# Editing a nanobody against a DUF4325 domain-containing protein

The target is a DUF4325 domain-containing protein from Gammaproteobacteria, possibly a single domain of the full protein. Its site is mostly helical, with an adjoining strand and loop, and offers a hydrophobic patch beside a row of polar side chains.

Target sequence: MLKIKAFDLVGKNAISMQSGTKLNDAISTALLKGEVVEIDFSGVSLYASPFFNASVGILLKDISIDDLLERMKIINCNDIGISLLNTVIQNAISYYSGQNNITDTLNKHEG

Starting nanobody (VHH): QVQLVESGGGLVQPGGSLRLSCAASGITISTAIVGWYRQAPGKQRELVARSYSDDYTKYADSVKGRFTISRDNDKSTVYLQMNSLKPEDTAVYYCNILAWSSSSDPAYTSWGQGTQVTVSS

This is the structural model for those sequences.
């Protein structure tokens, strides 16, 4: 399990696309290989959607939502940050699946 | 705290219909992945339906065309409309919500207590 302290990468303000890219760079290779990653948000106080879009939303381009839910672990993120994360993920699911996912429907297996 | 309460189960004849409800509290369902699972006696729990978004839903092959998952975000309620019920649909049905949360659990997975559906003549 890879453990990342977001504060060490982005400081107290997780608000920009640039800071999101820093987190993505630290986590994406491990997640793509099927490793579990724990992201600790202790010390982070401000959150915005551009950060989560660049850090995790983009992962849904290459990782299924089911795999991401299993592999990406979030701790010490406040309620505002969690709400933004879930919103960003929902929008990313819609964006990447909004291309008519007939294949996903036809390839359904037990969950 | 997240709580899920399933209701709407019961005894129904083959070919009948039921609508299951799952009242959710302590979580926003509009940004969550919501689903229904079932467990028949002596079997493993199996996926019935899962809604990733309003536009992206998966169904088990055994229920396609007969069951419909939906949600009412304003009422924080997930539904499963079950039509053309068959004896093999007899099971305890469970609501499930998946989202990240501020708890220590890596992906928050909540289950309700279940509601019994029995399809027999």
């Amino acid at each position: 399990m890879l453990k990342i302290k977001a504060f060490d990468l982005v400081g107290k303000n997780a608000i920009s696309m640039q800071s999101g890219t820093k987190l993505n760079d630290a986590i994406s290779t491990a997640l793509l290989k099927g490793e579990v990653v724990e992201i600790d948000f202790s010390g982070v106080s401000l959150y915005a959607s551009p950060f989560f879009n660049a850090s995790v939303g983009i992962l849904l381009k290459d990782i299924s939502i089911d795999d991401l839910l299993e592999r990406m672990k979030i701790i010490n993120c406040n309620d505002i940050g969690i709400s933004l994360l879930n919103t960003v993920i929902q929008n990313a699911i819609s964006y990447y699946s909004g291309q008519n996912n007939i294949t996903d429907t036809l390839n359904k297996h037990e969950g | 705290q997240v709580q899920l309460v399933e209701s709407g189960g019961g005894l129904v004849q083959p070919g009948g219909s039921l609508r299951l409800s799952c009242a959710a509290s302590g979580i926003t369902i509009s940004t969550a992945i919501v689903g229904w699972y079932r467990q028949a006696p002596g079997k493993q729990r199996e996926l019935v339906a899962r809604s990733y978004s309003d536009d992206y839903t998966k169904y088990a092959d055994s229920v396609k065309g007969r069951f419909t998952i939906s949600r009412d975000n304003d009422k924080s309620t997930v539904y499963l409309q079950m039509n053309s019920l068959k004896p093999e649909d007899t099971a305890v049905y469970y609501c499930n919500i998946l989202a990240w949360s501020s708890s220590s659990d890596p992906a928050y997975t909540s289950w309700g207590q279940g509601t019994q559906v029995t399809v027999s003549s």

Residues are numbered sequentially along each chain, not by an antibody scheme. All structures and changes in binding described here are computed, not measured.

At the start, binder W100 in CDR3 lies against target I65, L68, L69, M72, I74, L85 and I89. In CDR2, binder Y52 and Y56 rest on target I93, and binder R50 forms a salt bridge with target D66. Each step edits the running best and is compared with it.

## 1. Y52Q, S53N, Y56D and Y59W

With the CDR2 edits Y52Q, S53N, Y56D and Y59W, predicted affinity falls sharply, and they are discarded. Beforehand, binder Y52 contacts target I65, D66, Q90 and I93, and Y56 covers target I93 and S97, while binder S53 and Y59 make little or no contact. The variant cannot be placed reliably. Losing both aromatic rings is a plausible cause, though no edit is isolated.

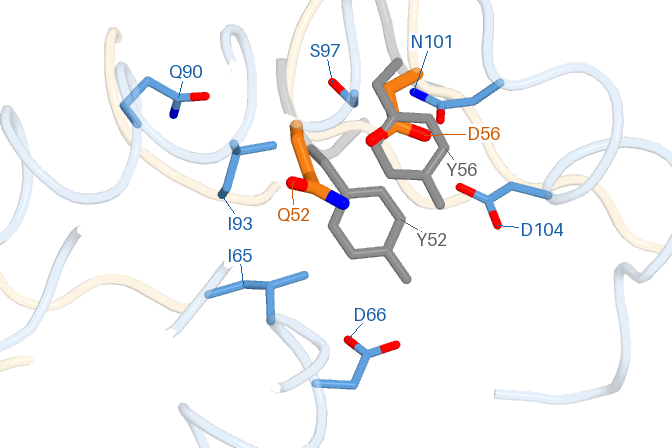
Y52Q and Y56D laid onto the earlier pose, with old side chains gray, new ones orange, and target residues including I65, D66, Q90, I93 and S97 blue. The close-ups each come from a single predicted structure, whose polar contacts are dashed; the text follows the consensus of the predictions, so the two can differ.

## 2. D54N and A99L

D54N in CDR2 and A99L in CDR3 bring a large predicted loss and are not kept. Binder D54 has no stable partner, and A99 only grazes target N86. The variant has no dependable pose, and these sparse contacts do not explain the result.

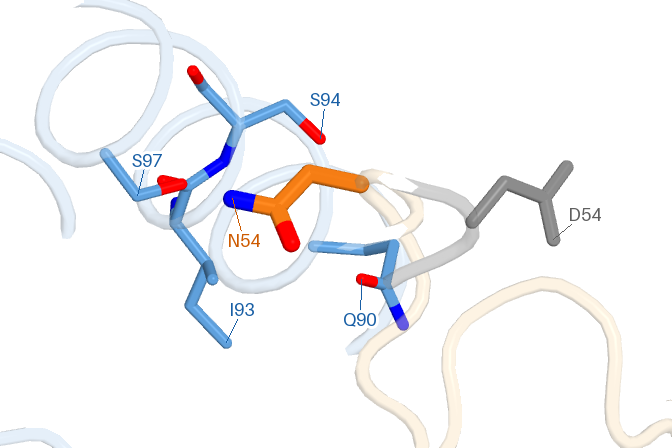
D54N laid onto the earlier pose, near target Q90, I93, S94 and S97.

## 3. T31V and A32S

The CDR1 pair T31V and A32S scores about level with the running best, which stays. Either side chain at binder position 31 merely brushes target N86, T87 and Q90. The pose shifts, and hydrogen bonds vanish between the binder backbone at 32 and target Q90, and between binder S102 and target D79. These bonds may contribute little here.

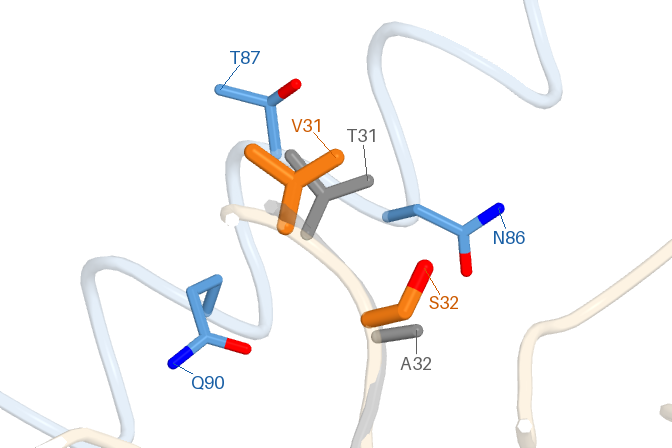
T31V and A32S beside target N86, T87 and Q90.

## 4. Y52L and W100S

Y52L in CDR2 with W100S in CDR3 is predicted to destabilize the complex greatly, and the pair is dropped. Binder W100 spans the hydrophobic patch and hydrogen-bonds to the backbone of target M72. Serine is far too small to cover that surface, and leucine cannot reproduce the bond from binder Y52 to target D66. Either change could explain why no reliable pose emerges.

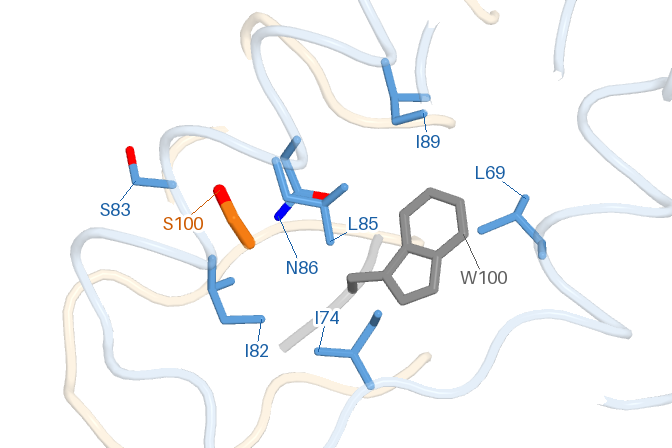
W100S laid onto the earlier pose, among target L69, I74, I82, L85, N86 and I89.

## 5. A99H

A99H in CDR3 scores below the running best, so alanine stays. Both residues make only glancing contact with target N86, which leaves the loss unexplained. The polar ring may be awkward to accommodate next to binder W100, and it gains no hydrogen bond to the target.

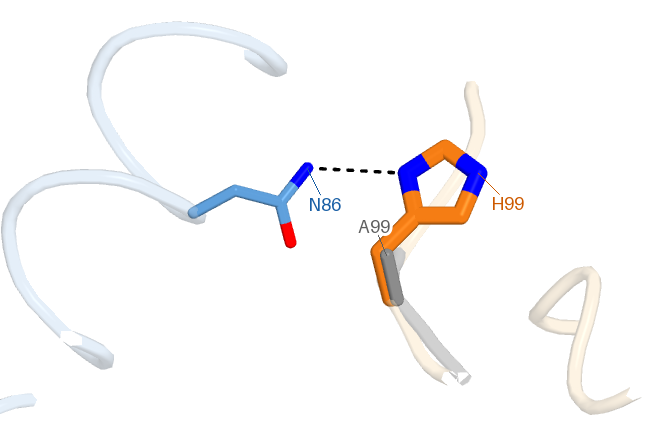
A99H next to target N86.

## 6. T31S, Y52F, W100F and P106E

Together, T31S, Y52F, W100F and P106E are predicted to impair binding severely, and none is kept. Binder T31 and P106 are marginal contacts, the latter near target K73. Phenylalanine stays aromatic but lacks the groups through which binder Y52 and W100 bond to target D66 and M72, respectively. A ring alone may be insufficient, although the combined edits and uncertain pose prevent a firm assignment.

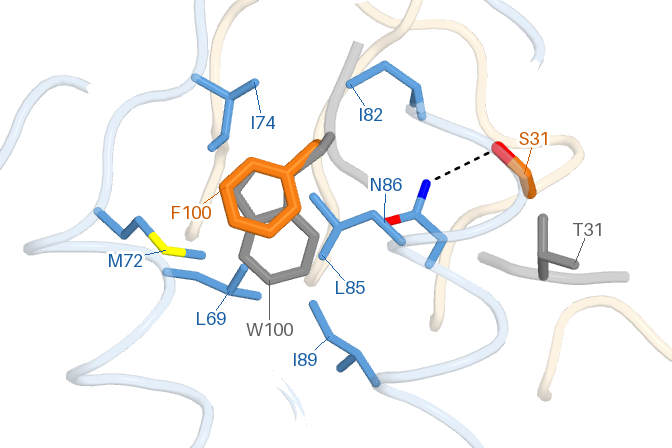
W100F and T31S, with target L69, M72, I74, L85, N86 and I89.

## 7. T28S, D54N, A99L and P106G

Predicted affinity rises with T28S, D54N, A99L and P106G, and this variant becomes the running best. In a shifted pose, binder N54 hydrogen-bonds to target N91 and the backbone of target Q90, using an amide donor that aspartate lacks. Binder I33, Y52 and S53 also gain contacts with target Q90. Binder S28 stays off the target, while L99 and G106 only skim it.

Because D54N and A99L give a large predicted loss in step 2, the difference lies with T28S, P106G or both. One possibility is that replacing rigid proline with glycine lets CDR3 adjust.

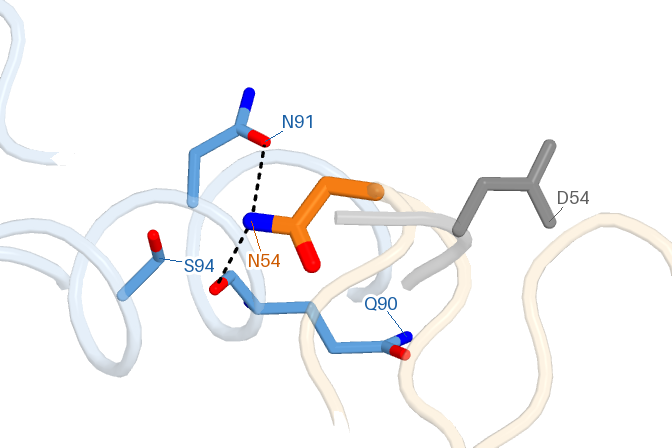
D54N with target Q90, N91 and S94, the old binder laid onto the new pose.

## 8. A32M and S102N

A32M in CDR1 and S102N in CDR3 score far below the running best and are rejected. Binder position 32 still scarcely meets target Q90. Position 102 trades its bond to target D79 for bonds to the backbone of target N76 and C77. The pose moves, however, and binder Y52, S53 and N54 lose contacts with target Q90, which may outweigh what CDR3 gains.

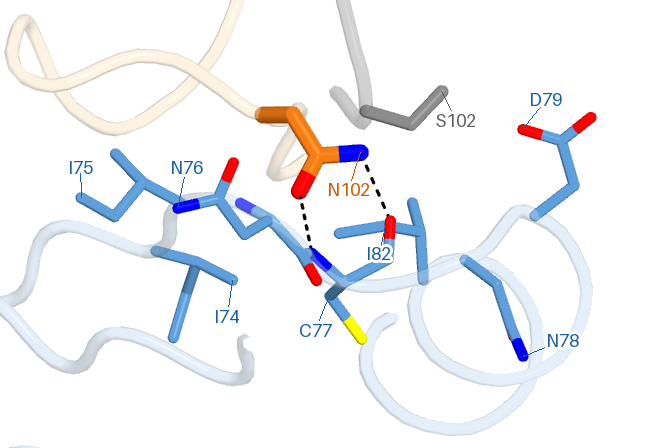
S102N among target N76, C77, D79 and I82.

## 9. Y52F and Y56K

A large predicted loss follows Y52F and Y56K in CDR2, so both tyrosines remain. Binder Y52 lies on target Q90 and I93, while Y56 covers target I93, S94 and S97 and hydrogen-bonds to the last. Flexible, charged lysine is probably a poor substitute for that flat ring. The variant has no trustworthy pose, and Y52F may contribute too.

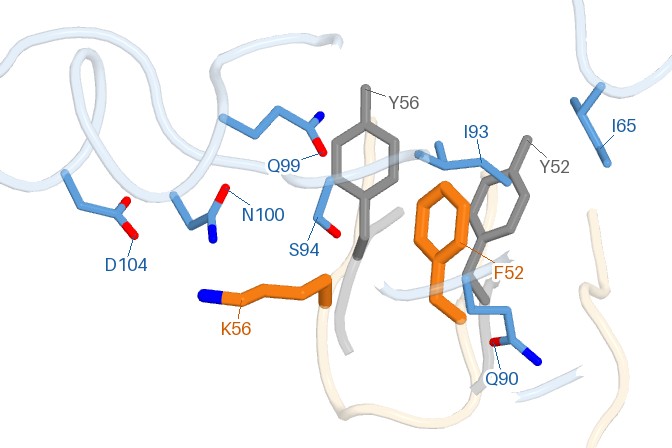
Y56K and Y52F, with target residues including I65, Q90, I93 and S94.

## 10. T31L and Y52T

Predicted affinity falls with T31L in CDR1 and Y52T in CDR2, and neither is retained. Binder position 31 keeps its backbone hydrogen bond to target Q90. Threonine at 52 still meets target Q90 but no longer reaches target I93, and binder W100 loses packing against target N86. The shorter side chain may leave too much of the helix uncovered.

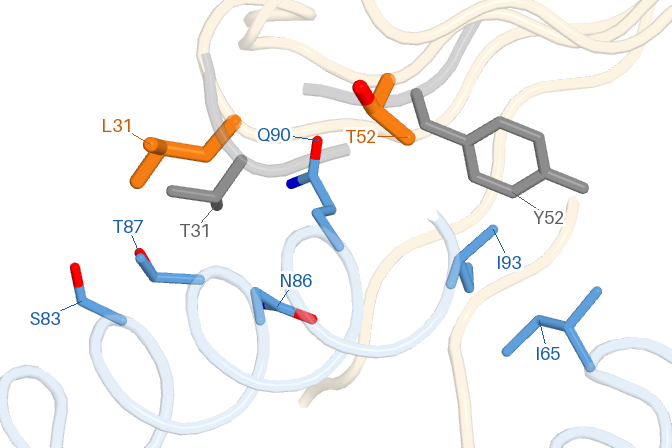
T31L and Y52T near target I65, N86, Q90 and I93.

## 11. V34M and S104P

V34M in CDR1 and S104P in CDR3 are predicted to stabilize the complex, and both carry forward. Neither new residue holds a contact with the target, whereas binder S104 had brushed target I74. Elsewhere, binder S102 gains packing against target I82, and binder D105 bonds to the backbone of target N76, while W100 packs less against target N86. The benefit seems indirect, perhaps through proline restraining the loop or methionine altering the nanobody's internal packing.

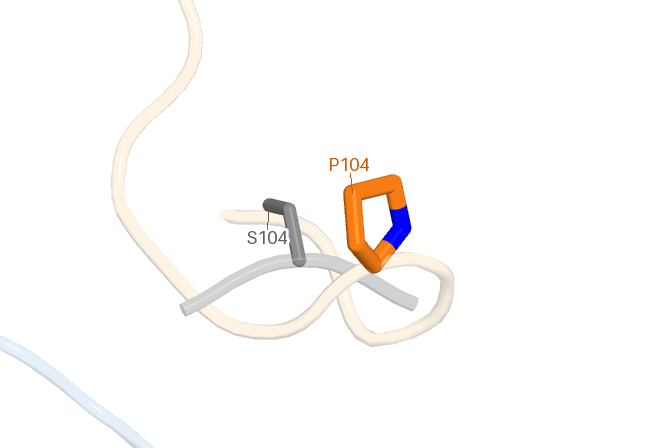
S104P, with no target residue near enough to draw.

## 12. G106I

G106I in CDR3 is predicted to impair binding, and glycine stays. Binder G106 makes a backbone-to-backbone hydrogen bond with target I74. Isoleucine loses it, and the bond from binder D105 to target N76 goes too. A bulky, β-branched residue probably disfavors the loop shape that meets this strand.

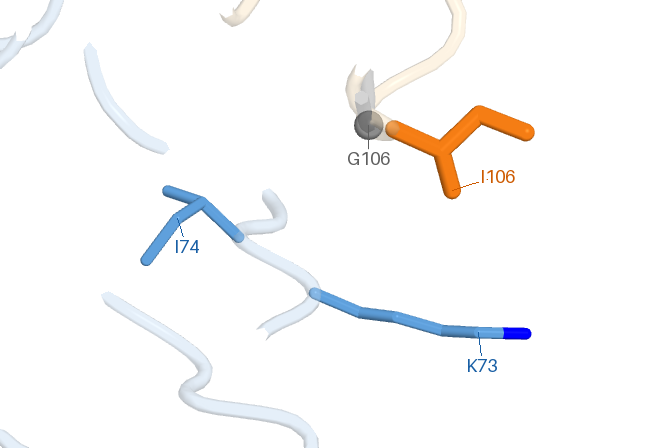
G106I beside target K73 and I74.

## 13. R50W, Y56N, W100Y and S101W

Combining R50W, Y56N, W100Y and S101W makes predicted affinity fall steeply, and the set is discarded. In a different pose, binder W101 takes over much of the hydrophobic patch and the bond to target M72, while binder Y100 extends to target Q90 and I93. CDR2 loses its salt bridge to target D66 and the packing supplied by binder Y56. A tryptophan in the patch thus appears insufficient when the rest of the interface is rearranged.

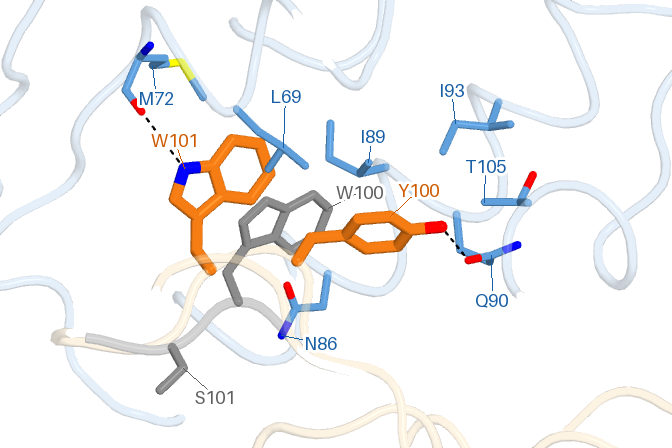
W100Y and S101W with target L69, M72, N86, I89, Q90 and I93, the old binder laid onto the new pose.

## 14. D55G and Y108I

D55G in CDR2 and Y108I in CDR3 yield a predicted gain and join the running best. Neither old residue engages the target, and of the new ones only G55 grazes it, at target K108. Binder L99 now packs against target N86, and binder S102 exchanges its bond to target D79 for bonds to the backbone of target N76 and C77. Some packing against target I74 and I75 is lost. These mixed changes suggest an effect on loop shape without singling out either edit.

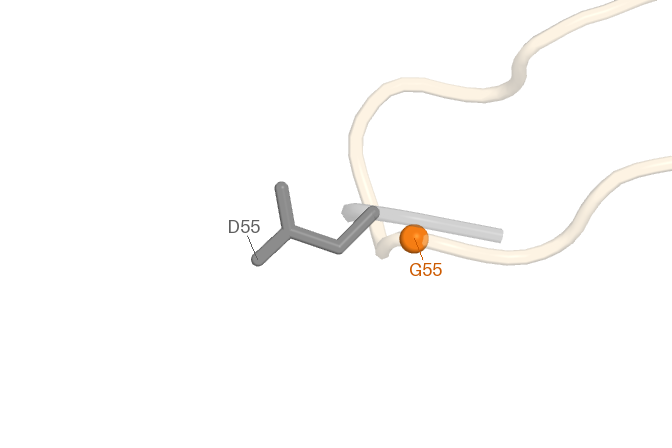
D55G, with no target residue within drawing range.

## 15. I33L and T57S

I33L in CDR1 and T57S in CDR2 are predicted to destabilize the complex strongly and are dropped. Binder I33 touches both target I65 and Q90, whereas leucine retains only the first. Binder position 57 loses a faint contact with target D104. Isoleucine's branching may suit this gap, though such small contact changes hardly account for the size of the loss.

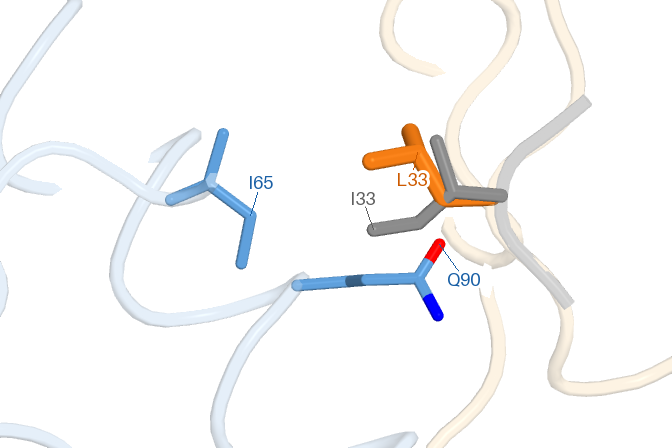
I33L with target I65 and Q90.

## 16. G55A and S103A

The variant carrying G55A in CDR2 and S103A in CDR3 scores far below the running best and is set aside. Binder position 55 loses its light touch on target K108, and position 103 its backbone pairing with target I74. As the pose shifts, binder S102 returns from target N76 and C77 to target D79. Alanine can form the same backbone bonds as serine, so altered conformation in either loop is a likely explanation.

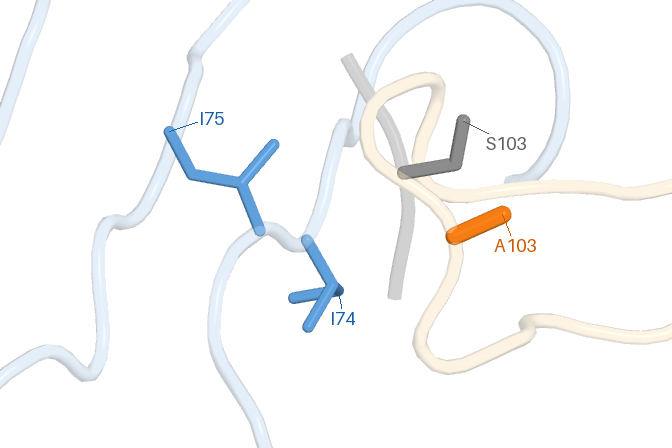
S103A beside target I74 and I75.

## 17. L98A

L98A in CDR3 is predicted to improve binding and is carried forward. Alanine preserves leucine's contact with target L69. Binder W100 gains packing against target I82, while binder L99 loses its packing against target N86. The smaller side chain may give the nearby tryptophan room to settle into the patch.

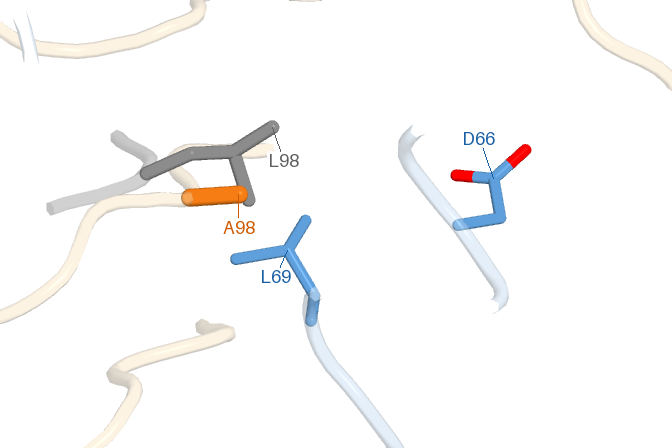
L98A near target D66 and L69.

## 18. S102T and D105E

Predicted affinity is essentially unchanged by S102T and D105E in CDR3, and the running best stands. Binder position 102 moves from target C77 to target N78, D79 and I82. Binder E105, unlike the shorter aspartate, engages target I75 and N76. These additions may be offset by lost packing of binder A98 against target L69 and binder W100 against target I82.

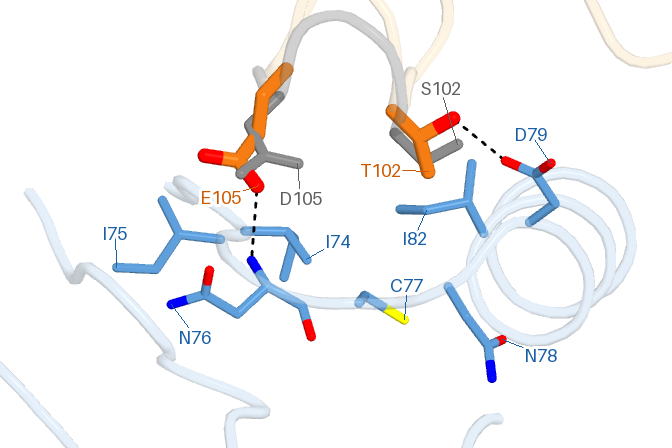
S102T and D105E with target I75, N76, C77, N78, D79 and I82.

## 19. D105E

D105E alone scores about the same as the running best and is not adopted. Neither acidic side chain keeps a contact with the target, although binder W100 again loses packing against target I82. Side-chain length at this CDR3 position seems to matter little.

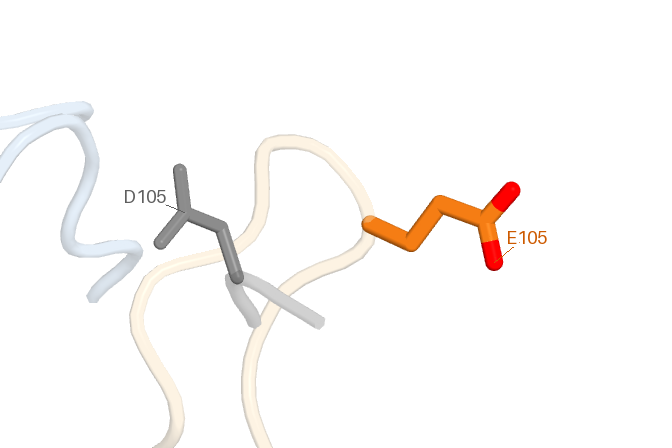
D105E, the old binder laid onto the new pose, with no target residue close enough to show.

## The best design

The overall best comes from step 17 and carries T28S, V34M, D54N, D55G, L98A, A99L, S104P, P106G and Y108I. It scores far above the starting nanobody, and its interface is modelled with confidence.

Final sequence: QVQLVESGGGLVQPGGSLRLSCAASGISISTAIMGWYRQAPGKQRELVARSYSNGYTKYADSVKGRFTISRDNDKSTVYLQMNSLKPEDTAVYYCNIALWSSSPDGAITSWGQGTQVTVSS

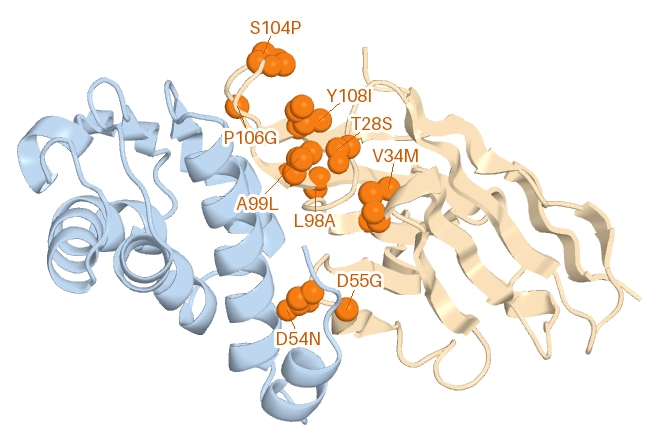
The whole final complex, with the target pale blue, the binder pale orange and side chains that differ from the start as orange spheres.

## What this target wants from a binder

The predictions favor tryptophan at binder position 100, covering the hydrophobic patch and donating a hydrogen bond to the backbone of target M72. Nearby, single edits support a small alanine at binder position 98 and a flexible glycine at 106.

They also favor a close fit around target Q90. Binder Y52 and Y56 lay aromatic rings along that helix, binder S53 and N54 supply compact hydrogen-bonding groups, and binder I33 bridges target I65 and Q90. Binder R50 provides a positive charge opposite target D66.

Replacing binder Y52, Y56 or W100 is best avoided: every such variant gives a predicted loss, though always with several edits at once. Histidine at binder position 99 and isoleucine at 106 are each disfavored alone. Extra CDR3 contacts bring no predicted gain when the CDR2 hold on target Q90 loosens, while edits with little direct contact can help, probably by shaping the loops that carry the interface.